Antibody variants against DNA gyrase subunit A

The target is DNA gyrase subunit A from Aeromicrobium duanguangcaii, possibly a single domain of it: MRRHREPSHAEMLAQATDRLHIMQALDSALERWPEVSALAWEAESTEEFITQLGELLGIDETQATAVADLQLRRIPREQRAWIRAQVDEIKVELAHLRSTDPT

The starting antibody Fv, numbered sequentially along each chain, is: VH: EVQLVESGGGLVKPGGSLRLSCAASGFTFSPRIFSWVRQTPEKRLEWVATIIVTEGYIYFPDSVQGRFTISRDNAKNSLYLQMNSLRAEDTAVYYCARVSFLGGSPAFTSWGQGTTVTVSS VL: DIVMTQTPLSLSVTPGQPASISCKSSQSLDDGLLGNLLNWYLQKPGQSPQLLIYLASNRFSGVPDRFSGSGSGTDFTLKISRVEAEDVGVYYCLQNDMFPITFGGGTKVEIK

Computed backbone of the complex, before any changes:
């Protein structure tokens, strides 16, 4: 028996928006990695680092927390390219969802 | 209907060359990421190449690095895998696959039917 | 390179009985943000591989709910609660955490 429910148009839009919100912050942080790493080095605590990330990148606390959880192995060029490709794909998905007739 | 169609396989002697093609059609959006995956006669699957077409980034495993290259024809929505200096261990069915992101994770979500490459004396 | 080890190499299953396939990675696949970067594929006889499970436990669209994935870190399991004739084929795990992308050696499932 199959129980996999397909998301509605509104659910797809919200999911893509939420995912872009996080992934775009990661992409921004990786673009400015030397500044991000300097903040991490100088901070007295993880909480202070997250606050300073928010100020540096103009991002909210959820986004900054995601940046703080980023693995160092995502910094090399090949890994940054994966993250950028995901951002670009979500933007295309959102453009499509916004251009189609919602029910 | 989403379709990926590989072609260009055949029999070639060691040291020879072949060019494989992957033609993509039926996608709502032009795919941004393609991979080649091969299946050996022993039924092992091996990743062969990935291209992010918009960024121009191309990745190969060490086993084929320097021997294989990728090119594309944007007008035909087609990719080509140029295989040079072929070896017996390159004998396989070569699949073209579309990469999509599911929950943020890449996955091979569409596969072609495969094209057979045999490298033998 | 991340080595992916599948066991068993083959299974012979009575129709309607459960099946379980193990996949172990040589290092953790836990991304921290996304979860475990492990996929499961099925290649039915004469067909191309098809995606079953992504992120260790999520069923891809159209996959029956008798398939379930579990595990974390380095140890992963694919379960089929009641094997049907259409489930015959070779099952592969794959990690997409790091290049090079690597597959398990495969597990052949047959009906007894």
């Amino acid at each position: 028996m199959r129980r996999h429910r397909e998301p509605s148009h509104a659910e797809m839009l919200a999911q893509a928006t939420d995912r872009l919100h996080i992934m775009q912050a990661l992409d921004s942080a990786l673009e400015r990695w030397p500044e991000v790493s300097a903040l991490a080095w100088e901070a007295e605590s993880t909480e202070e680092f997250i606050t300073q990330l928010g100020e540096l990148l103009g991002i909210d606390e959820t986004q900054a927390t995601a940046v703080a959880d980023l693995q160092l192995r995502r910094i090399p060029r090949e890994q940054r390219a994966w993250i950028r490709a995901q951002v670009d794909e979500i933007k295309v998905e959102l453009a499509h969802l916004r251009s189609t007739d919602p029910t | 209907e989403v379709q990926l169609v590989e072609s260009g396989g055949g029999l070639v002697k060691p040291g020879g060359s072949l060019r494989l093609s992957c033609a993509a059609s039926g996608f709502t959006f032009s795919p941004r990421i393609f991979s080649w995956v091969r299946q050996t006669p022993e039924k092992r699957l091996e990743w062969v190449a990935t291209i992010i077409v918009t960024e121009g980034y191309i990745y190969f495993p060490d086993s084929v690095q320097g021997r294989f290259t990728i090119s594309r024809d944007n007008a035909k929505n087609s990719l080509y895998l140029q295989m040079n200096s072929l070896r017996a261990e390159d004998t396989a069915v070569y699949y073209c696959a579309r990469v999509s992101f599911l929950g943020g994770s890449p996955a091979f979500t569409s596969w072609g039917q495969g094209t057979t490459v045999t490298v033998s004396s | 390179d991340i080595v992916m080890t599948q066991t068993p190499l083959s299974l012979s299953v009575t129709p309607g009985q459960p099946a379980s396939i193990s996949c172990k990675s040589s290092q953790s696949l836990d991304d921290g943000l996304l979860g475990n970067l492990l996929n499961w594929y099925l290649q039915k006889p004469g067909q191309s591989p098809q995606l079953l499970i992504y992120l260790a436990s999520n069923r891809f669209s159209g996959v029956p709910d008798r398939f379930s994935g579990s595990g974390s870190g380095t140890d992963f399991t694919l379960k089929i609660s009641r094997v049907e004739a259409e489930d015959v084929g070779v099952y592969y795990c794959l990690q997409n955490d790091m290049f090079p992308i690597t597959f398990g050696g495969g597990t052949k499932v047959e009906i007894k």

All structures and binding effects described here are computed, not measured.

Light-chain Gln27Met + Asp30Glu is predicted to bind about as tightly as the starting design, which remains the template. In CDR-L1, Gln27 only grazes target Arg73, and methionine finds no lasting partner. Residue 30 hydrogen-bonds to target Gln71 through its backbone, which glutamate does equally well.

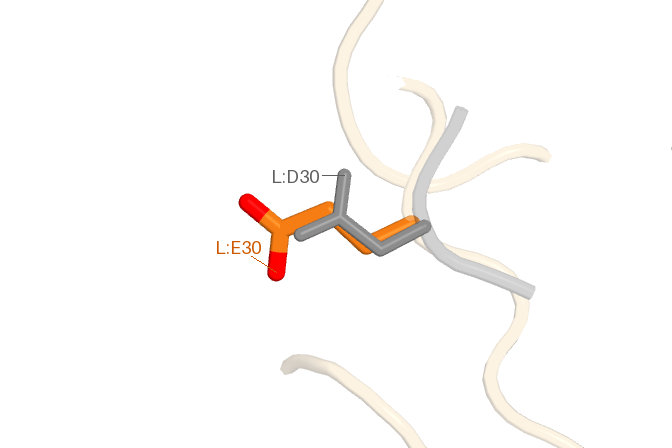
Light-chain Asp30Glu, with no target residue near enough to draw; close-ups show old side chains in gray, new ones in orange and target residues in blue. The close-ups each come from a single predicted structure, whose polar contacts are dashed; the text goes by what most predictions agree on, which may be fewer bonds.

Heavy-chain Tyr59Thr + Phe101Leu with light-chain Ser28Gly + Phe99Trp is predicted to bind far more weakly. The variant has no reliable placement, so its contacts are unknown. It replaces three aromatics that together cover target Glu78, Trp82 and Gln86, plausibly disrupting a close fit.

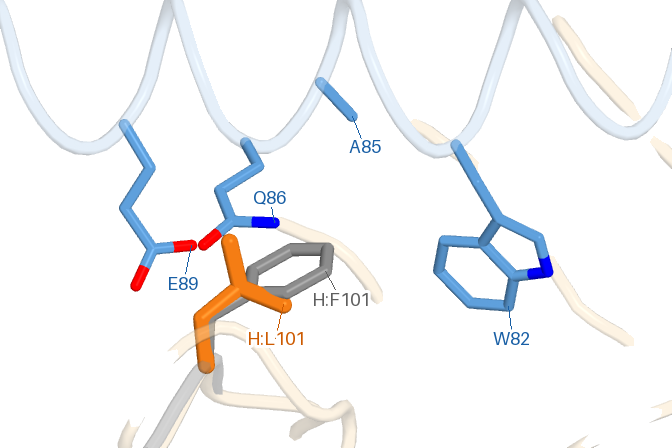
Heavy-chain Phe101Leu, overlaid on the template's pose, with target Trp82, Ala85, Gln86 and Glu89.

Heavy-chain Tyr57Gln with light-chain Leu33Lys is predicted to bind more weakly. Tyr57 rests against target Ala81, and Leu33 against target Leu26, Ala66 and Asp69. Both polar replacements merely skim the surface, and lysine forms no salt bridge with Asp69. Lost nonpolar contact is the likely cost.

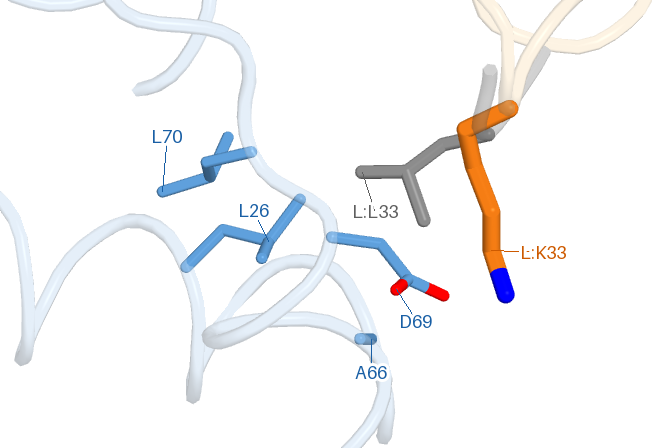
Light-chain Leu33Lys with target Leu26, Ala66, Asp69 and Leu70.

Weaker binding is also predicted for heavy-chain Gly103Leu + Gly104Ala. Residue 103 still only brushes target Arg19, and residue 104 keeps its backbone hydrogen bond to target Gln86. The contacts do not explain the loss; CDR-H3 may need glycine's conformational freedom.

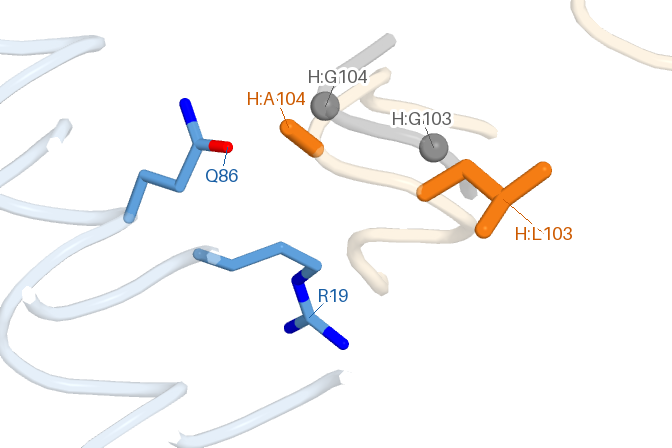
Heavy-chain Gly103Leu + Gly104Ala with target Arg19 and Gln86.

Heavy-chain Ile33Leu + Tyr57Phe with light-chain Asp31Gly + Phe99Tyr is predicted to bind far more weakly, and its position on the target is uncertain. Glycine cannot make Asp31's salt bridge to target Arg74, and Ile33 and Phe99 both border target Trp82. No single change can be blamed.

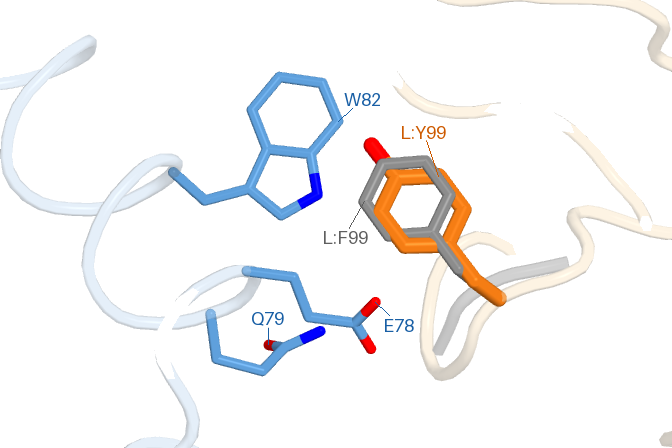
Light-chain Phe99Tyr, overlaid on the template's pose, with target Glu78, Gln79 and Trp82.

Heavy-chain Glu55Leu is predicted to bind more tightly and becomes the template. The CDR-H2 glutamate sits near target Asp88, another negative charge, whereas leucine lies against target Ala81, Arg84 and Ala85. This one change probably both relieves repulsion and covers nonpolar helix surface.

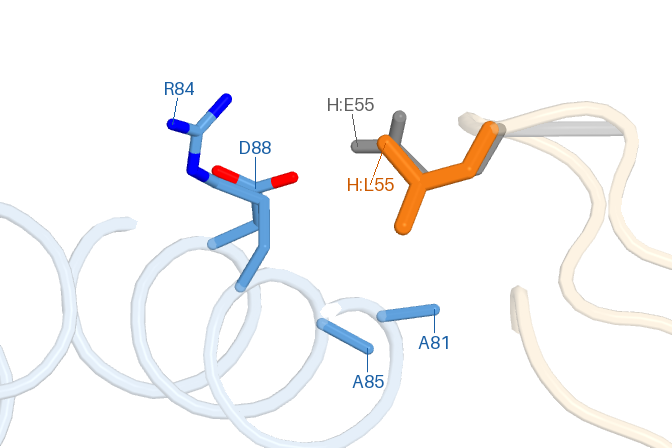
Heavy-chain Glu55Leu with target Ala81, Arg84, Ala85 and Asp88.

Heavy-chain Ile33Val + Phe101Trp leaves predicted binding essentially unchanged, and the template stays. Valine still meets target Trp82, and tryptophan covers the same target Trp82, Ala85, Gln86 and Glu89 as phenylalanine. Both keep the original chemistry, which appears to be enough.

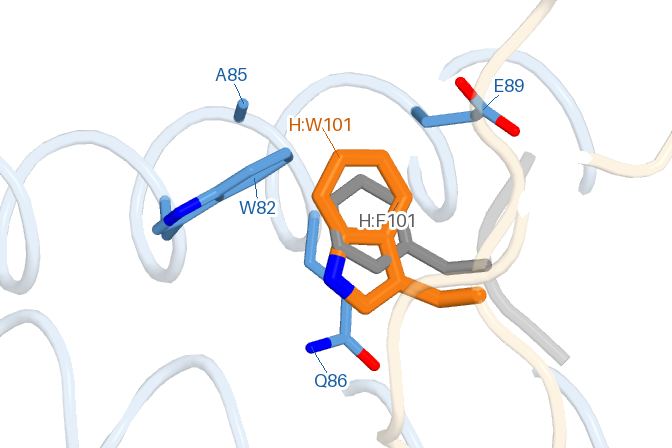
Heavy-chain Phe101Trp with target Trp82, Ala85, Gln86 and Glu89.

Heavy-chain Pro106Ile with light-chain Asp97Ile is predicted to bind more weakly. Residue 106 stays against target Trp82. In CDR-L3, however, Asp97's salt bridges to target Arg73 and Arg74 give way to simple contact with Arg73. Losing that charge pairing is the likelier cause, though proline's rigidity may also matter.

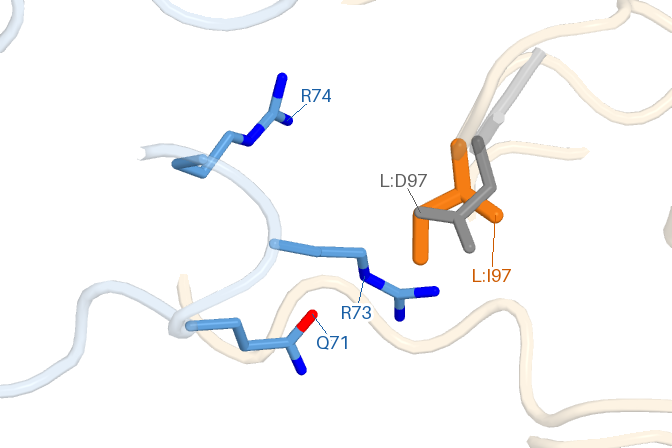
Light-chain Asp97Ile with target Gln71, Arg73 and Arg74.

With heavy-chain Phe29Lys, the design is predicted to bind more weakly. The CDR-H1 ring lies against target Val92, while lysine only grazes target His96, and neighbouring heavy-chain Thr28 loses its own contact with His96. Despite the acidic residues nearby, this spot seems to favor a ring over a flexible positive side chain.

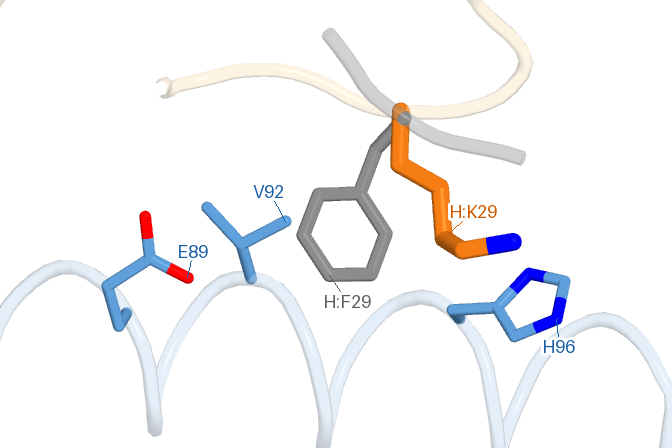
Heavy-chain Phe29Lys with target Glu89, Val92 and His96.

Heavy-chain Ser105Asn with light-chain Leu33Ile + Leu34Phe + Met98Leu is predicted to bind more tightly, and all four changes enter the template. Leu34 hardly reaches target Met23, but phenylalanine settles against Met23 and Leu26. Leu98 sits closer to target Arg73 and Gln79 than methionine does. Ile33 keeps most of leucine's contacts, and residue 105 has no steady partner in either form. Fuller nonpolar packing probably explains the shared gain.

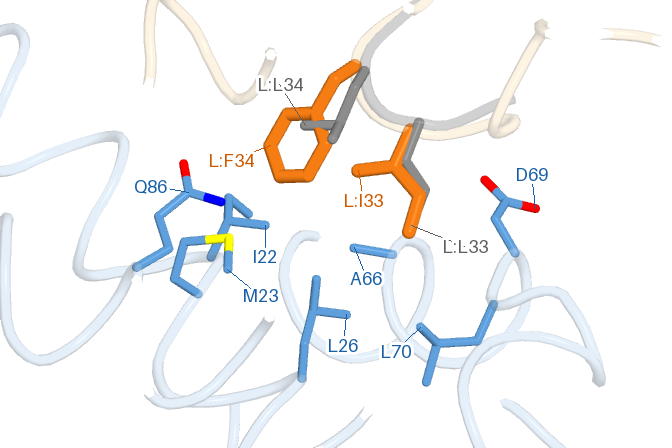
Light-chain Leu33Ile + Leu34Phe with target residues including Met23, Leu26, Asp69 and Leu70.

Light-chain Ser28Thr + Ser61Pro is predicted to bind much like the template and is not kept. Residue 28 loses a marginal contact with target Arg73, and residue 61 trades a hydrogen bond to target Glu6 for packing against it. Neither original interaction looks essential.

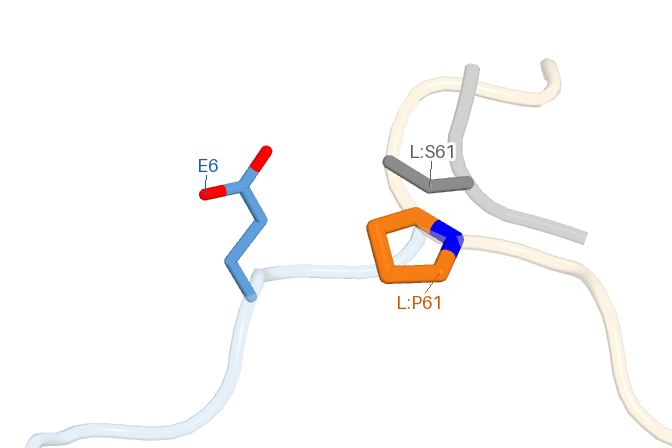
Light-chain Ser61Pro with target Glu6.

Heavy-chain Phe29Tyr + Gly104Pro is predicted to bind more weakly. Tyrosine leaves target Val92, hydrogen-bonds to target Glu93 and meets His96. Proline, which has no backbone NH, loses glycine's light contact with target Gln86. The whole antibody shifts, drawing heavy-chain Ile33 off target Trp82 and heavy-chain Ile52 off target Ala81. A stiffened CDR-H3 could be responsible, but the changes are not separated.

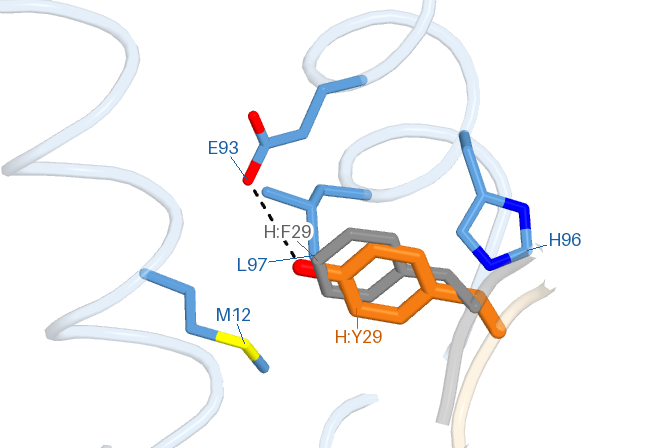
Heavy-chain Phe29Tyr, with the template overlaid on the new pose, near target Met12, Glu93, His96 and Leu97.

Tighter binding is predicted for heavy-chain Thr28Pro with light-chain Gly32Ser, which becomes the template. Glycine only skims target Asp69 and Gln71, whereas serine hydrogen-bonds to Gln71 and to the backbone of Asp69. Proline loosens contact with target His96, so the small polar side chain is the more evident source of the gain.

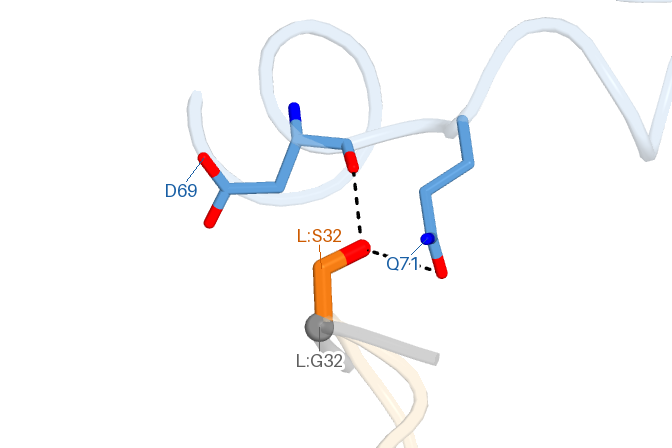
Light-chain Gly32Ser with target Asp69 and Gln71.

Heavy-chain Phe29Met + Ile33His is predicted to bind more weakly. Methionine holds none of the ring's contacts with target Val92, Glu93 and His96. Histidine hydrogen-bonds to the backbone of target Ala85 but gives up isoleucine's contact with Trp82. The new bond apparently cannot repay the lost packing.

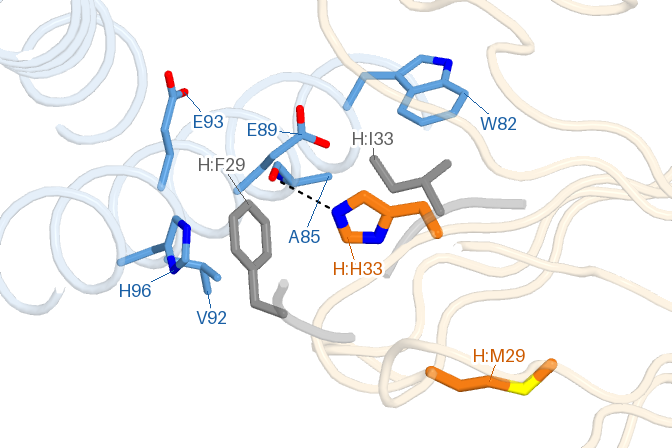
Heavy-chain Phe29Met + Ile33His with target Trp82, Ala85, Glu89, Val92, Glu93 and His96.

Heavy-chain Pro106His with light-chain Ser32Arg is predicted to bind far more weakly. Arginine keeps the backbone hydrogen bond to target Gln71 and touches target Asp69, but loses serine's other hydrogen bonds. Histidine packs against target Trp82 and bonds to Gln86, while heavy-chain Gly104 loses its bond to that glutamine. Both sites may be too confined for large side chains.

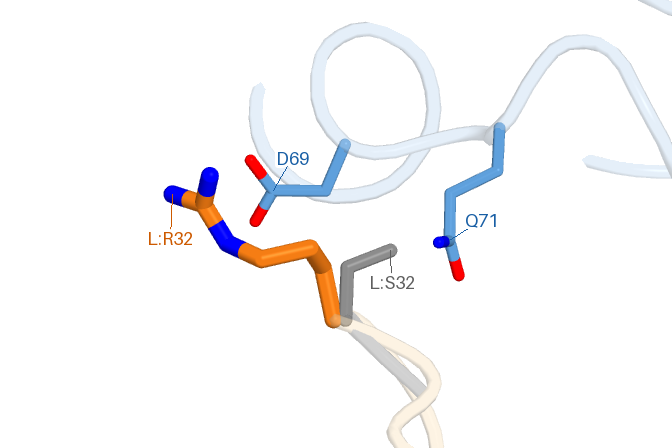
Light-chain Ser32Arg with target Asp69 and Gln71.

Heavy-chain Phe29Tyr + Arg32Leu is predicted to bind more tightly and becomes the template. Tyrosine keeps the ring's contacts with target Val92, Glu93 and His96. Arginine here touches only target Val92, forming no salt bridge, while leucine also lies along Asp88 and Glu89. Target Glu89 exchanges its salt bridge with heavy-chain Arg98 for hydrogen bonds to heavy-chain Ser100 and the Phe101 backbone. Tyrosine's fit here suggests that Gly104Pro drove the earlier loss.

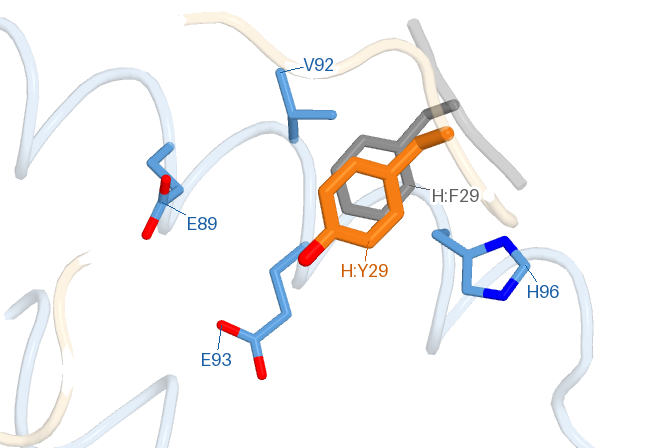
Heavy-chain Phe29Tyr with target Glu89, Val92, Glu93 and His96.

Heavy-chain Phe101Asp with light-chain Asp31Glu is predicted to bind far more weakly. Asp101 gains a salt bridge to target Arg19 but abandons the ring's packing against target Trp82, Ala85 and Gln86. The longer Glu31 pairs with target Arg74 but no longer Arg73, and adjacent light-chain Ser32 loses its hydrogen bonds to target Gln71. The new charge pair seems a poor substitute for these contacts.

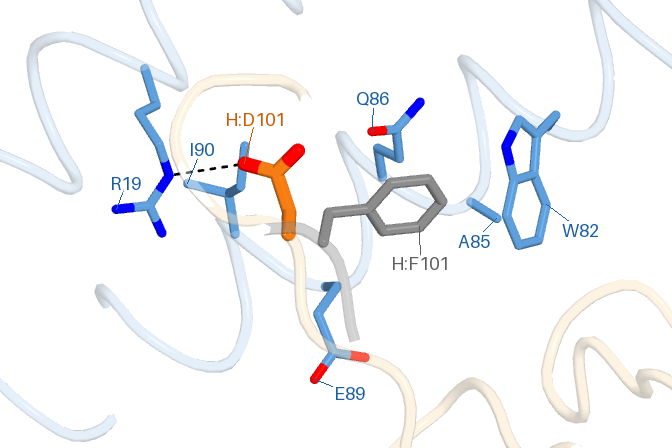
Heavy-chain Phe101Asp with target residues including Arg19, Trp82, Ala85 and Gln86.

Heavy-chain Pro106Leu with light-chain Ser61Asp is predicted to bind more weakly. Leucine stays against target Trp82, but aspartate brings a like charge close to target Glu6, which serine only brushes. Light-chain Asp31 also loses its salt bridge to target Arg73. Repulsion may contribute, although every variant replacing Pro106 has been predicted weaker.

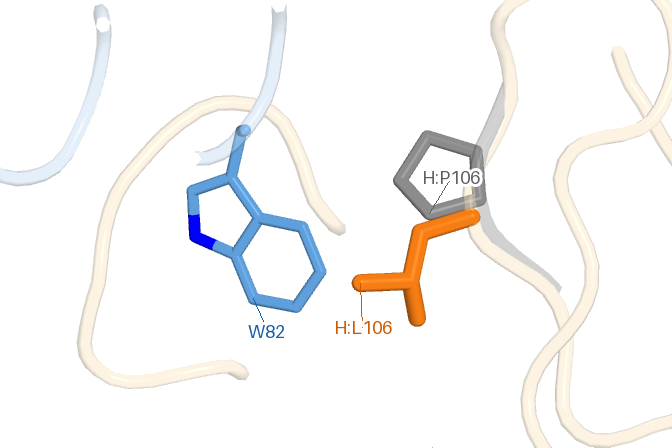
Heavy-chain Pro106Leu with target Trp82.

The best design combines heavy-chain Thr28Pro + Phe29Tyr + Arg32Leu + Glu55Leu + Ser105Asn with light-chain Gly32Ser + Leu33Ile + Leu34Phe + Met98Leu. It is predicted to bind far more tightly than the start, with a confidently modelled interface.

Its sequence is: VH: EVQLVESGGGLVKPGGSLRLSCAASGFPYSPLIFSWVRQTPEKRLEWVATIIVTLGYIYFPDSVQGRFTISRDNAKNSLYLQMNSLRAEDTAVYYCARVSFLGGNPAFTSWGQGTTVTVSS VL: DIVMTQTPLSLSVTPGQPASISCKSSQSLDDSIFGNLLNWYLQKPGQSPQLLIYLASNRFSGVPDRFSGSGSGTDFTLKISRVEAEDVGVYYCLQNDLFPITFGGGTKVEIK

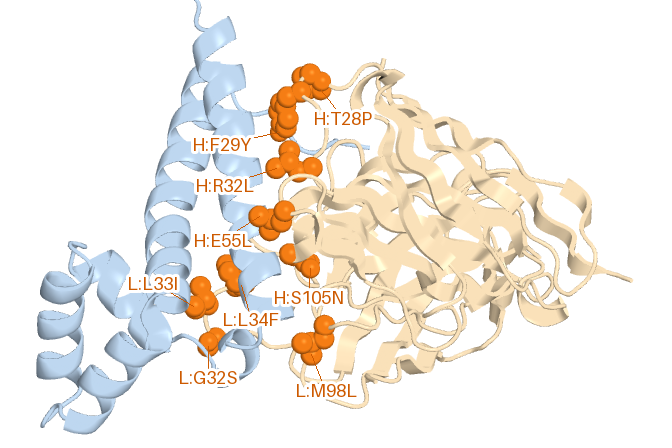
The final complex, with the target pale blue, the antibody pale orange and side chains that differ from the start as orange spheres.

The predictions favor nonpolar cover along the target helix from Glu78 to His96. Around target Trp82, that means an aromatic at heavy-chain 101, a branched aliphatic at heavy-chain 33, proline at heavy-chain 106 and phenylalanine at light-chain 99. Along the rest of the helix, the heavy chain does best with leucines at 32 and 55, tyrosines at 57 and 59, and a ring at 29. Target Met23 and Leu26 suit hydrophobic residues at light-chain 33 and 34. The favored polar residues are short: aspartates at light-chain 31 and 97 for target Arg73 and Arg74, and serine at light-chain 32 for target Asp69 and Gln71.

The predictions disfavor acids beside target Asp88 and possibly Glu6, replacing heavy-chain Gly104, and giving up packing for a charge or hydrogen bond. Only Glu55Leu and Phe29Lys are tested alone, so the other preferences are inferred from combined changes.